The target was a glutaredoxin family protein from a Nitrospinota bacterium, possibly a single domain of it: MKKEIELTMYSRPDCHLCDEMEEMVMLVSKKVPVRLLRADISNDAELNKRYGMDIPVLEHNGQCLAKHRAHEKTLLAKLEKLARKEGD

The starting binder was a nanobody of 125 residues: QVQLVESGGGLVQTGGSLRLSCAASGRTLDNYAVGWFRQAPGKEREFVSSISWDANILFYANSVKGRFTISRDNAKNTVYLQMNSLKAEDTAVYYCAAKPPSRRGIGRAEKYDYWGQGTQVTVSS

Predicted structure:
């Protein structure tokens, strides 16, 4: 099995906070293997209804890890905990 | 100085596939994010897809998600866009672009410093 943690970030291309969270994920990925898919919600009515007021929303398996902003230490701790569980 | 050359464009029927290539010279793409953008006649340029330097971050416009796949081959200094299930709406000039690591945001065209000349994709209905 892959050891990479797969993350989805609900976002838009022109979203400043989304770009900041992308940079944060890049930083933590140096310590915990992750793969990030940025999902553009712009023209998806269901995704906009669910996430449009909260973007960026970073999720793993449908569970929210961060909204709007993430702090490096906090996000890293969450990812390290997830990496240990997936090693089970 | 990074020089980018797109190839693989052409005429294809609706439902068909094309693979675009973005080959770099002058410098390796190892530290660059690469993005694909497109512009149809009379429309503004729009984001299609991008990939981080280490391929760990992928981004797709909603209009192409599930149909297009971006990838990179560092040994060939090339980034690819595999385009499947093509629609008439995909007709455009496609540009690849490279973004240095000092810039934020792999989905924003204004952060990309180096651009290719474009390759035409035409999808006949």
């Amino acid at each position: 099995m892959k050891k990479e943690i797969e993350l989805t970030m609900y976002s838009r291309p022109d979203c400043h906070l989304c770009d900041e969270m992308e940079e944060m994920v890049m930083l933590v990925s140096k310590k915990v293997p992750v793969r990030l898919l940025r999902a553009d919600i712009s023209n998806d009515a269901e995704l906009n209804k669910r996430y449009g007021m909260d973007i960026p929303v970073l999720e793993h398996n449908g569970q929210c890890l961060a909204k709007h902003r993430a702090h490096e230490k906090t996000l890293l701790a969450k990812l390290e905990k997830l990496a240990r569980k997936e090693g089970d | 100085q990074v020089q980018l050359v797109e190839s693989g464009g052409g005429l294809v029927q609706t439902g068909g596939s094309l693979r675009l290539s973005c080959a770099a010279s002058g410098r390796t793409l190892d530290n660059y994010a690469v993005g694909w953008f497109r512009q149809a006649p009379g429309k503004e340029r729009e984001f299609v897809s991008s990939i981080s330097w280490d391929a760990n971050i992928l981004f797709y416009a909603n209009s192409v998600k599930g149909r297009f796949t971006i990838s990179r081959d560092n040994a060939k200094n090339t980034v690819y866009l595999q385009m499947n299930s093509l629609k008439a709406e995909d007709t455009a000039v496609y540009y690849c672009a490279a973004k240095p690591p000092s810039r934020r945001g792999i989905g924003r065209a204004e952060k990309y410093d180096y651009w290719g000349q474009g390759t035409q994709v035409t999808v006949s209905s």

The site comprised a helical stretch of the target, from His16 to Lys30, the strand from Val34 to Ala39, and neighboring loops. The binder's CDR2 ran along the strand, making backbone hydrogen bonds to Arg35, Leu36 and Arg38, while CDR3 set arginines against the acidic Asp19, Glu20 and Glu23. Residues are numbered sequentially along each chain, not by an antibody scheme. All structures and outcomes below came from prediction rather than measurement, and real binding may differ.

The first mutant was I57L/R108P. Ile57 of CDR2 had rested on the target's Glu22, Met26 and Leu36, and Arg108 of CDR3 had bonded to the backbone of Asp14 and formed a salt bridge with Asp19. The modelled interface deteriorated sharply, with no reliable placement of the binder. Proline removes the charge and constrains the loop, making it the likelier cause, although the changes were not separated.

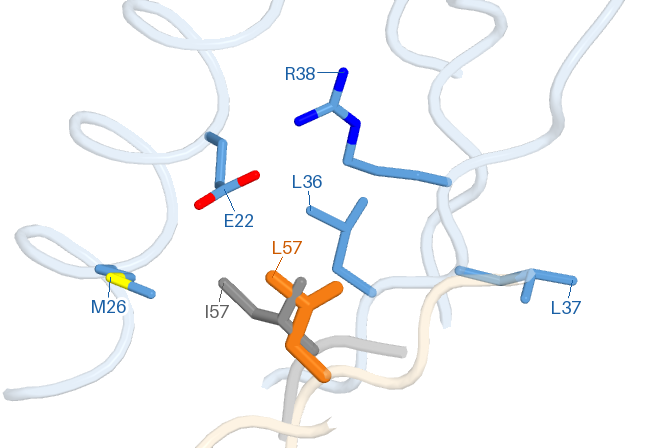
I57L on the earlier pose near Glu22, Met26 and Leu36, with the old side chain gray, the new one orange and target residues blue. In every panel, a dashed line is a polar contact in that particular model; only those that persist from model to model count as bonds in the text.

In L58I/G105N, the replaced Leu58 had paired its backbone with the target's Leu36 and Arg38, while Gly105 had only grazed Asp19 and Glu22. This mutant scored far below the starting design, which remained the incumbent. The model could not dock it with confidence. Branching near the backbone at 58 or the loss of glycine's flexibility could have been responsible.

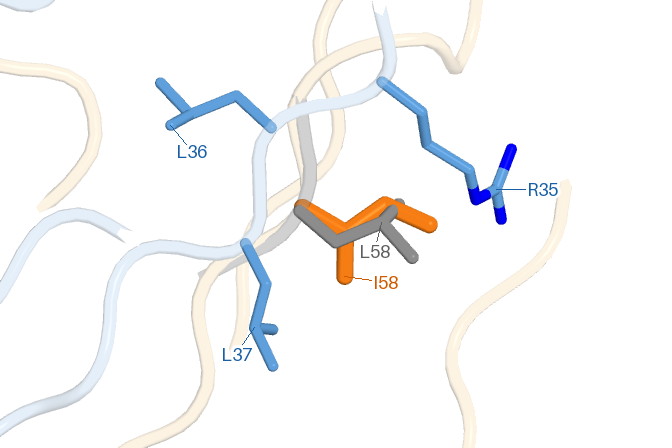
L58I on the earlier pose, beside the target's Arg35, Leu36 and Leu37.

I57F/K111E changed Ile57, on its patch of Glu22, Met26 and Leu36, together with Lys111, a CDR3 residue with no lasting target contact. The modelled interface improved, and both changes passed into the new incumbent. Phe57 kept the old contacts and also reached Val25 and Val34, while the binder's Phe59 gained the target's Arg12. The larger ring probably filled the hydrophobic surface between helix and strand more completely. Glu111 made no steady contact, but an effect of the charge reversal could not be excluded.

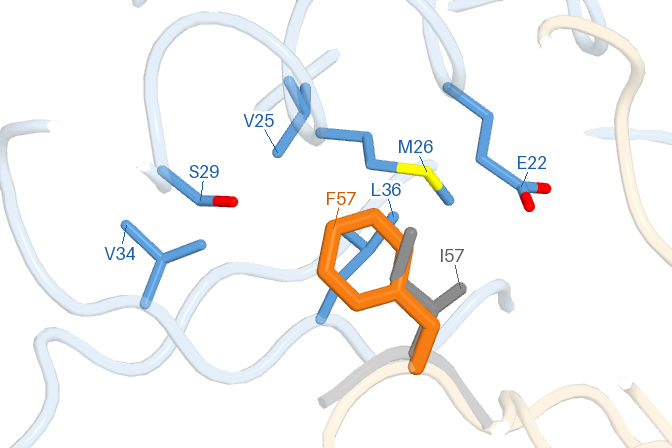
I57F among the target's Glu22, Val25, Met26, Val34 and Leu36.

F59Y added a hydroxyl to the CDR2 ring that lay against the target's Arg12, Pro13, Arg38 and Asp40. It was computed to be strongly unfavorable, leaving no trustworthy pose. Even among these polar neighbors, the ring tip may have lacked room or a suitably placed hydrogen-bond partner.

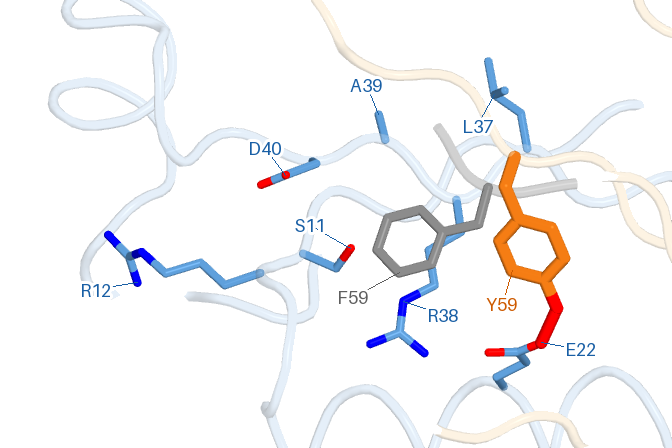
F59Y near the target's Arg12, Arg38 and Asp40.

G107Q/R108H altered adjacent CDR3 residues. Gly107 had brushed the target's Pro13 and Arg38, and Arg108 now lay on His16 while keeping its salt bridge to Asp19. By the model, the mutant was much less likely to bind than the incumbent, and its position was uncertain. Histidine is shorter than arginine and mostly neutral, so it may have lost the bridge; glutamine might also have crowded the loop.

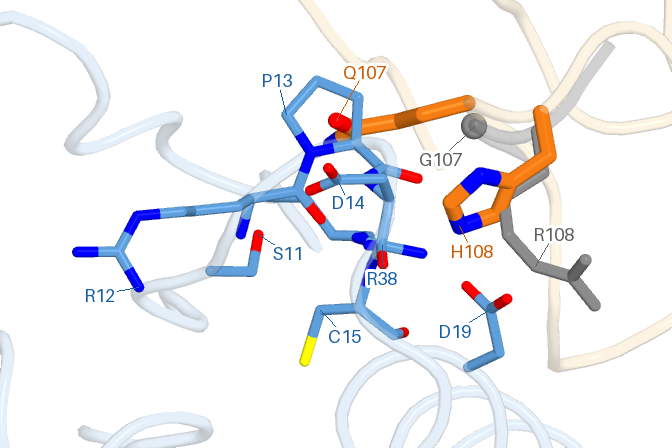
G107Q/R108H on the earlier pose, near the target's Pro13, Asp19 and Arg38.

N56S shortened a CDR2 residue whose backbone was hydrogen-bonded to that of the target's Leu36. The mutant scored far below the incumbent and yielded no dependable complex. Serine can make the same backbone bond, so the contacts did not explain the loss.

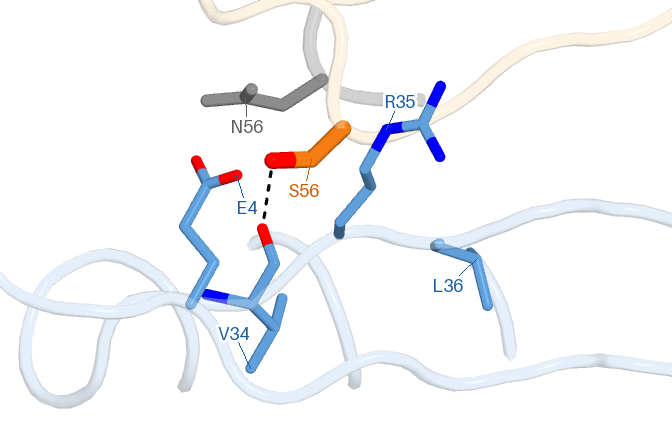
N56S beside the target's Val34, Arg35 and Leu36.

G105P replaced the glycine lying just within reach of the target's Asp19, Glu22 and Arg38. Predicted binding deteriorated severely, and the model settled on no pose. With so little direct contact to lose, the likely cause was the backbone: proline restricts its angles and removes its amide hydrogen.

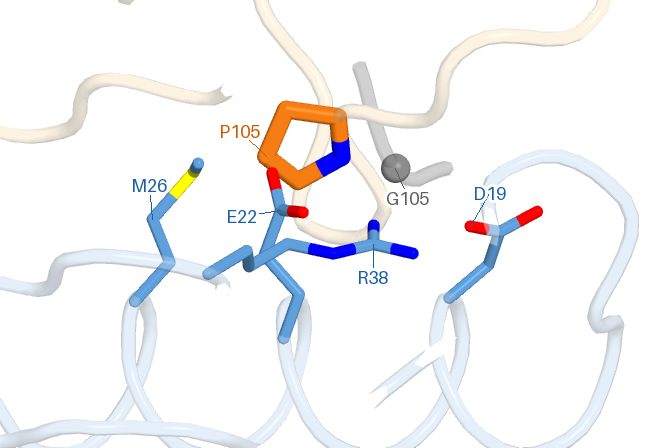
G105P on the earlier pose, near the target's Asp19, Glu22 and Arg38.

F59W/R108K enlarged the ring beside the target's Arg12, Pro13, Arg38 and Asp40, and replaced the arginine touching His16 and Asp19. The pair was computed to be highly unfavorable, with no convincing docking. Lysine kept the positive charge, though not arginine's reach, and tryptophan added bulk; either could have mattered.

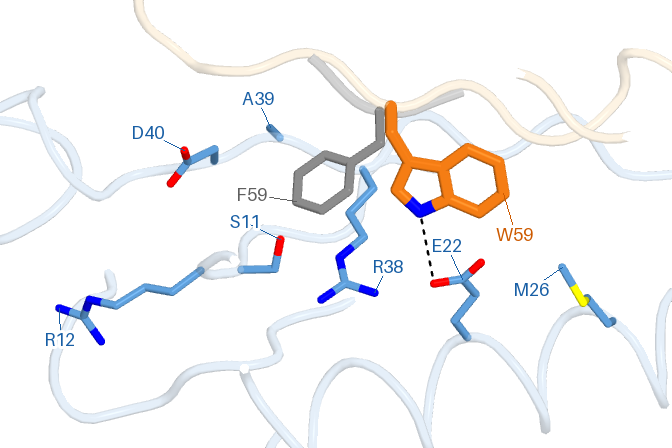
F59W, from F59W/R108K, near the target's Arg12, Arg38 and Asp40.

F59W was then made alone, against the same target neighbors. It too scored far below the incumbent and could not be placed reliably. Tryptophan thus sufficed for the loss, leaving the effect of Lys108 unknown. Together with the tyrosine result, this suggested a space that took phenylalanine but nothing larger.

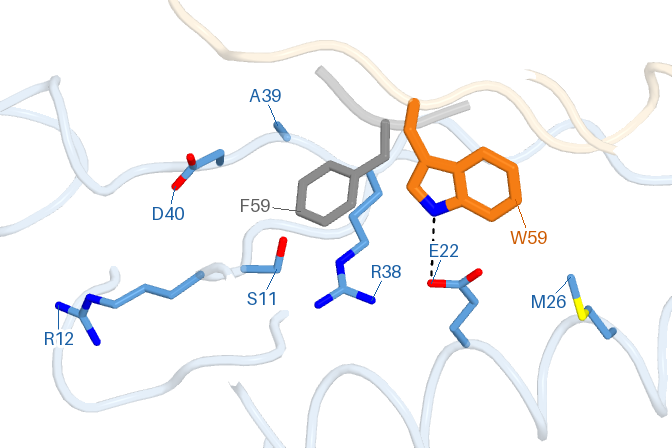
F59W near the target's Ser11, Arg12, Arg38 and Asp40.

L58V/G105S changed the leucine paired with the target's Leu36 and Arg38, and the glycine skirting Asp19, Glu22 and Arg38. The modelled interface deteriorated greatly, to the point that no pose was credible. Every mutant lacking Gly105 had fared badly, so the glycine may have been needed, but the role of valine was unresolved.

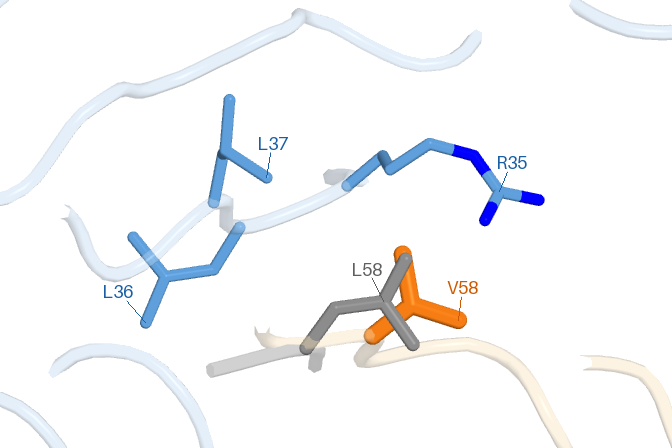
L58V, from L58V/G105S, beside the target's Arg35, Leu36 and Leu37.

N56I put a branched hydrophobic side chain on the residue bonded to the target's Leu36 backbone. The model judged binding far less likely and found no secure arrangement. Since both serine and isoleucine were disfavored, asparagine may have supported the local shape of CDR2, which the contacts alone could not show.

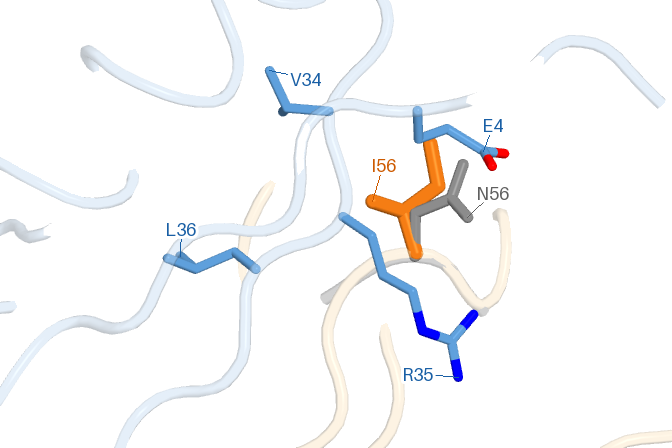
N56I on the earlier pose, beside the target's Val34, Arg35 and Leu36.

F57S/R108F removed the ring covering the target's Glu22, Val25, Met26, Val34 and Leu36, along with the arginine at His16 and Asp19. This mutant fell far below the incumbent in score, and its docking was unresolved. Losing hydrophobic packing and a salt bridge together was a plausible cause, though their shares were unknown.

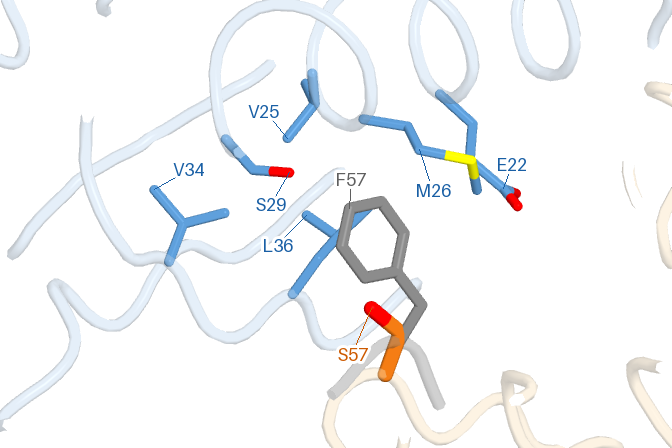
F57S, from F57S/R108F, on the earlier pose near the target's Val25, Met26 and Leu36.

L58F introduced a ring where leucine had held the target's Leu36 and Arg38 through its backbone. The change was computed to be strongly favorable, and the mutant became the incumbent. The binder shifted along the target strand: Phe58 now paired with Val34 and Leu36 and packed against Glu4 and Arg35. The binder's Asn56 moved its backbone bond from Leu36 to Val34 and met Pro33, and Asn31 of CDR1 gained a hydrogen bond to Lys30. Phe57 lost the target's Glu22, and the binder's Phe47 left Pro13. A flat ring lying on the long side chains of Glu4 and Arg35 may have stabilized this new strand register.

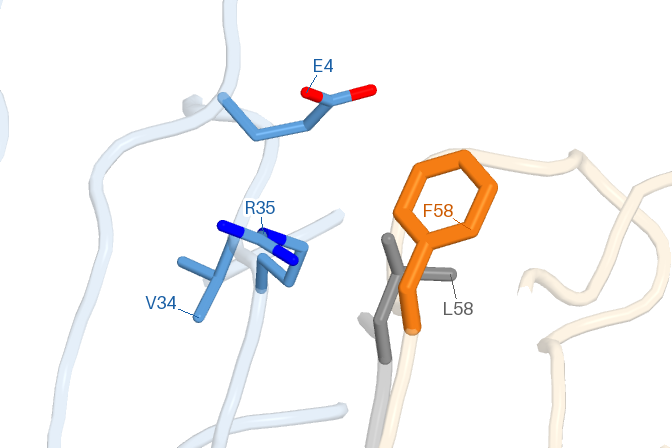
L58F, with the old binder laid onto the new pose, beside the target's Glu4, Val34 and Arg35.

F59W was tested in this new setting, where Phe59 touched the target's Glu22, Leu36 and Arg38. The mutant scored far below the incumbent, without a well-defined pose. Tryptophan was presumably too bulky here as well.

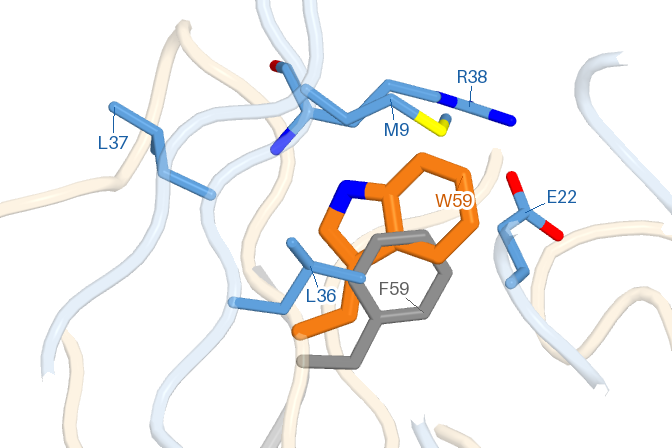
F59W on the earlier pose, near the target's Glu22, Leu36 and Arg38.

F57P replaced the ring that now sat on the target's Val25, Met26, Ser29 and Leu36. The modelled interface deteriorated markedly. The binder moved, bringing Pro57 against the target's Leu47, and the contacts of Asn31 with Lys30 and of Asn56 with Pro33 and Val34 disappeared. Proline probably both vacated the hydrophobic patch and distorted the CDR2 strand.

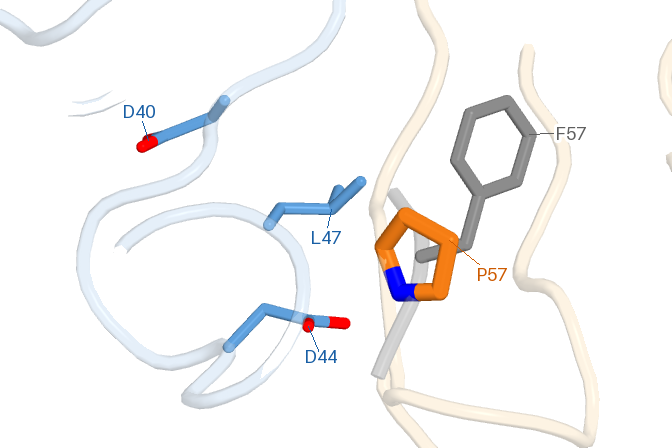
F57P, with the old binder laid onto the new pose, near the target's Asp40, Asp44 and Leu47.

F57Y/F59Y added hydroxyls to the ring on the target's Val25, Met26, Ser29 and Leu36, and to the ring on Glu22, Leu36 and Arg38. By the model, binding became much less likely, and no pose was assured. Burying hydroxyls without partners could explain this. F59Y alone had been unfavorable in the earlier pose, so Tyr57 could not be blamed separately.

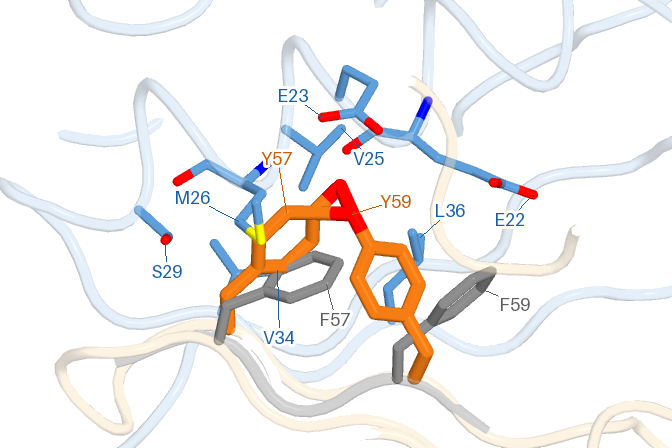
F57Y/F59Y on the earlier pose, near the target's Glu22, Val25, Met26 and Leu36.

The best design overall was I57F/L58F/K111E, which had a confidently predicted interface and scored far above the start: QVQLVESGGGLVQTGGSLRLSCAASGRTLDNYAVGWFRQAPGKEREFVSSISWDANFFFYANSVKGRFTISRDNAKNTVYLQMNSLKAEDTAVYYCAAKPPSRRGIGRAEEYDYWGQGTQVTVSS

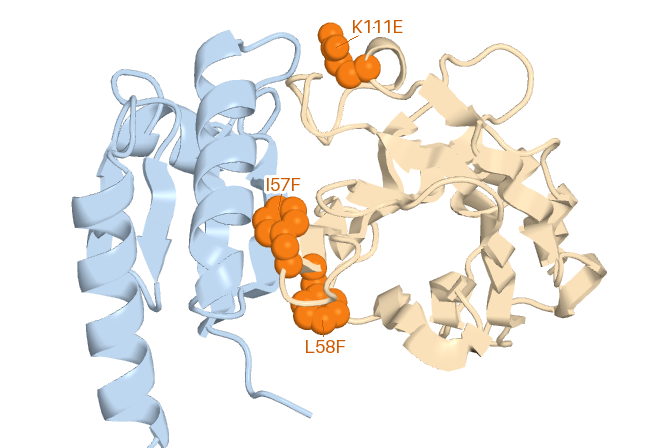
The final complex, with the target pale blue, the binder pale orange and side chains differing from the start as orange spheres.

For this target, the predictions favored a binder that paired its backbone, through residues 56, 58, 60 and 62, with the strand from Val34 to Arg38. They favored phenylalanine at three consecutive positions: 57 on the hydrophobic patch of Val25, Met26 and Leu36, 58 against Glu4 and Arg35, and 59 beside Glu22, Leu36 and Arg38. The target's acidic residues were met by positive side chains, with the binder's Lys99 at Glu23, Arg104 at Glu20, and Arg108 at Asp14 and Asp19, while the backbone of residues 105 to 107 bonded to Glu22 and Glu23. The model disfavored larger rings at 59, proline at 57 or 105, and serine or isoleucine in place of Asn56. Keeping Gly107 and Arg108 also appeared the safer course, although they were only ever changed in combination with another change.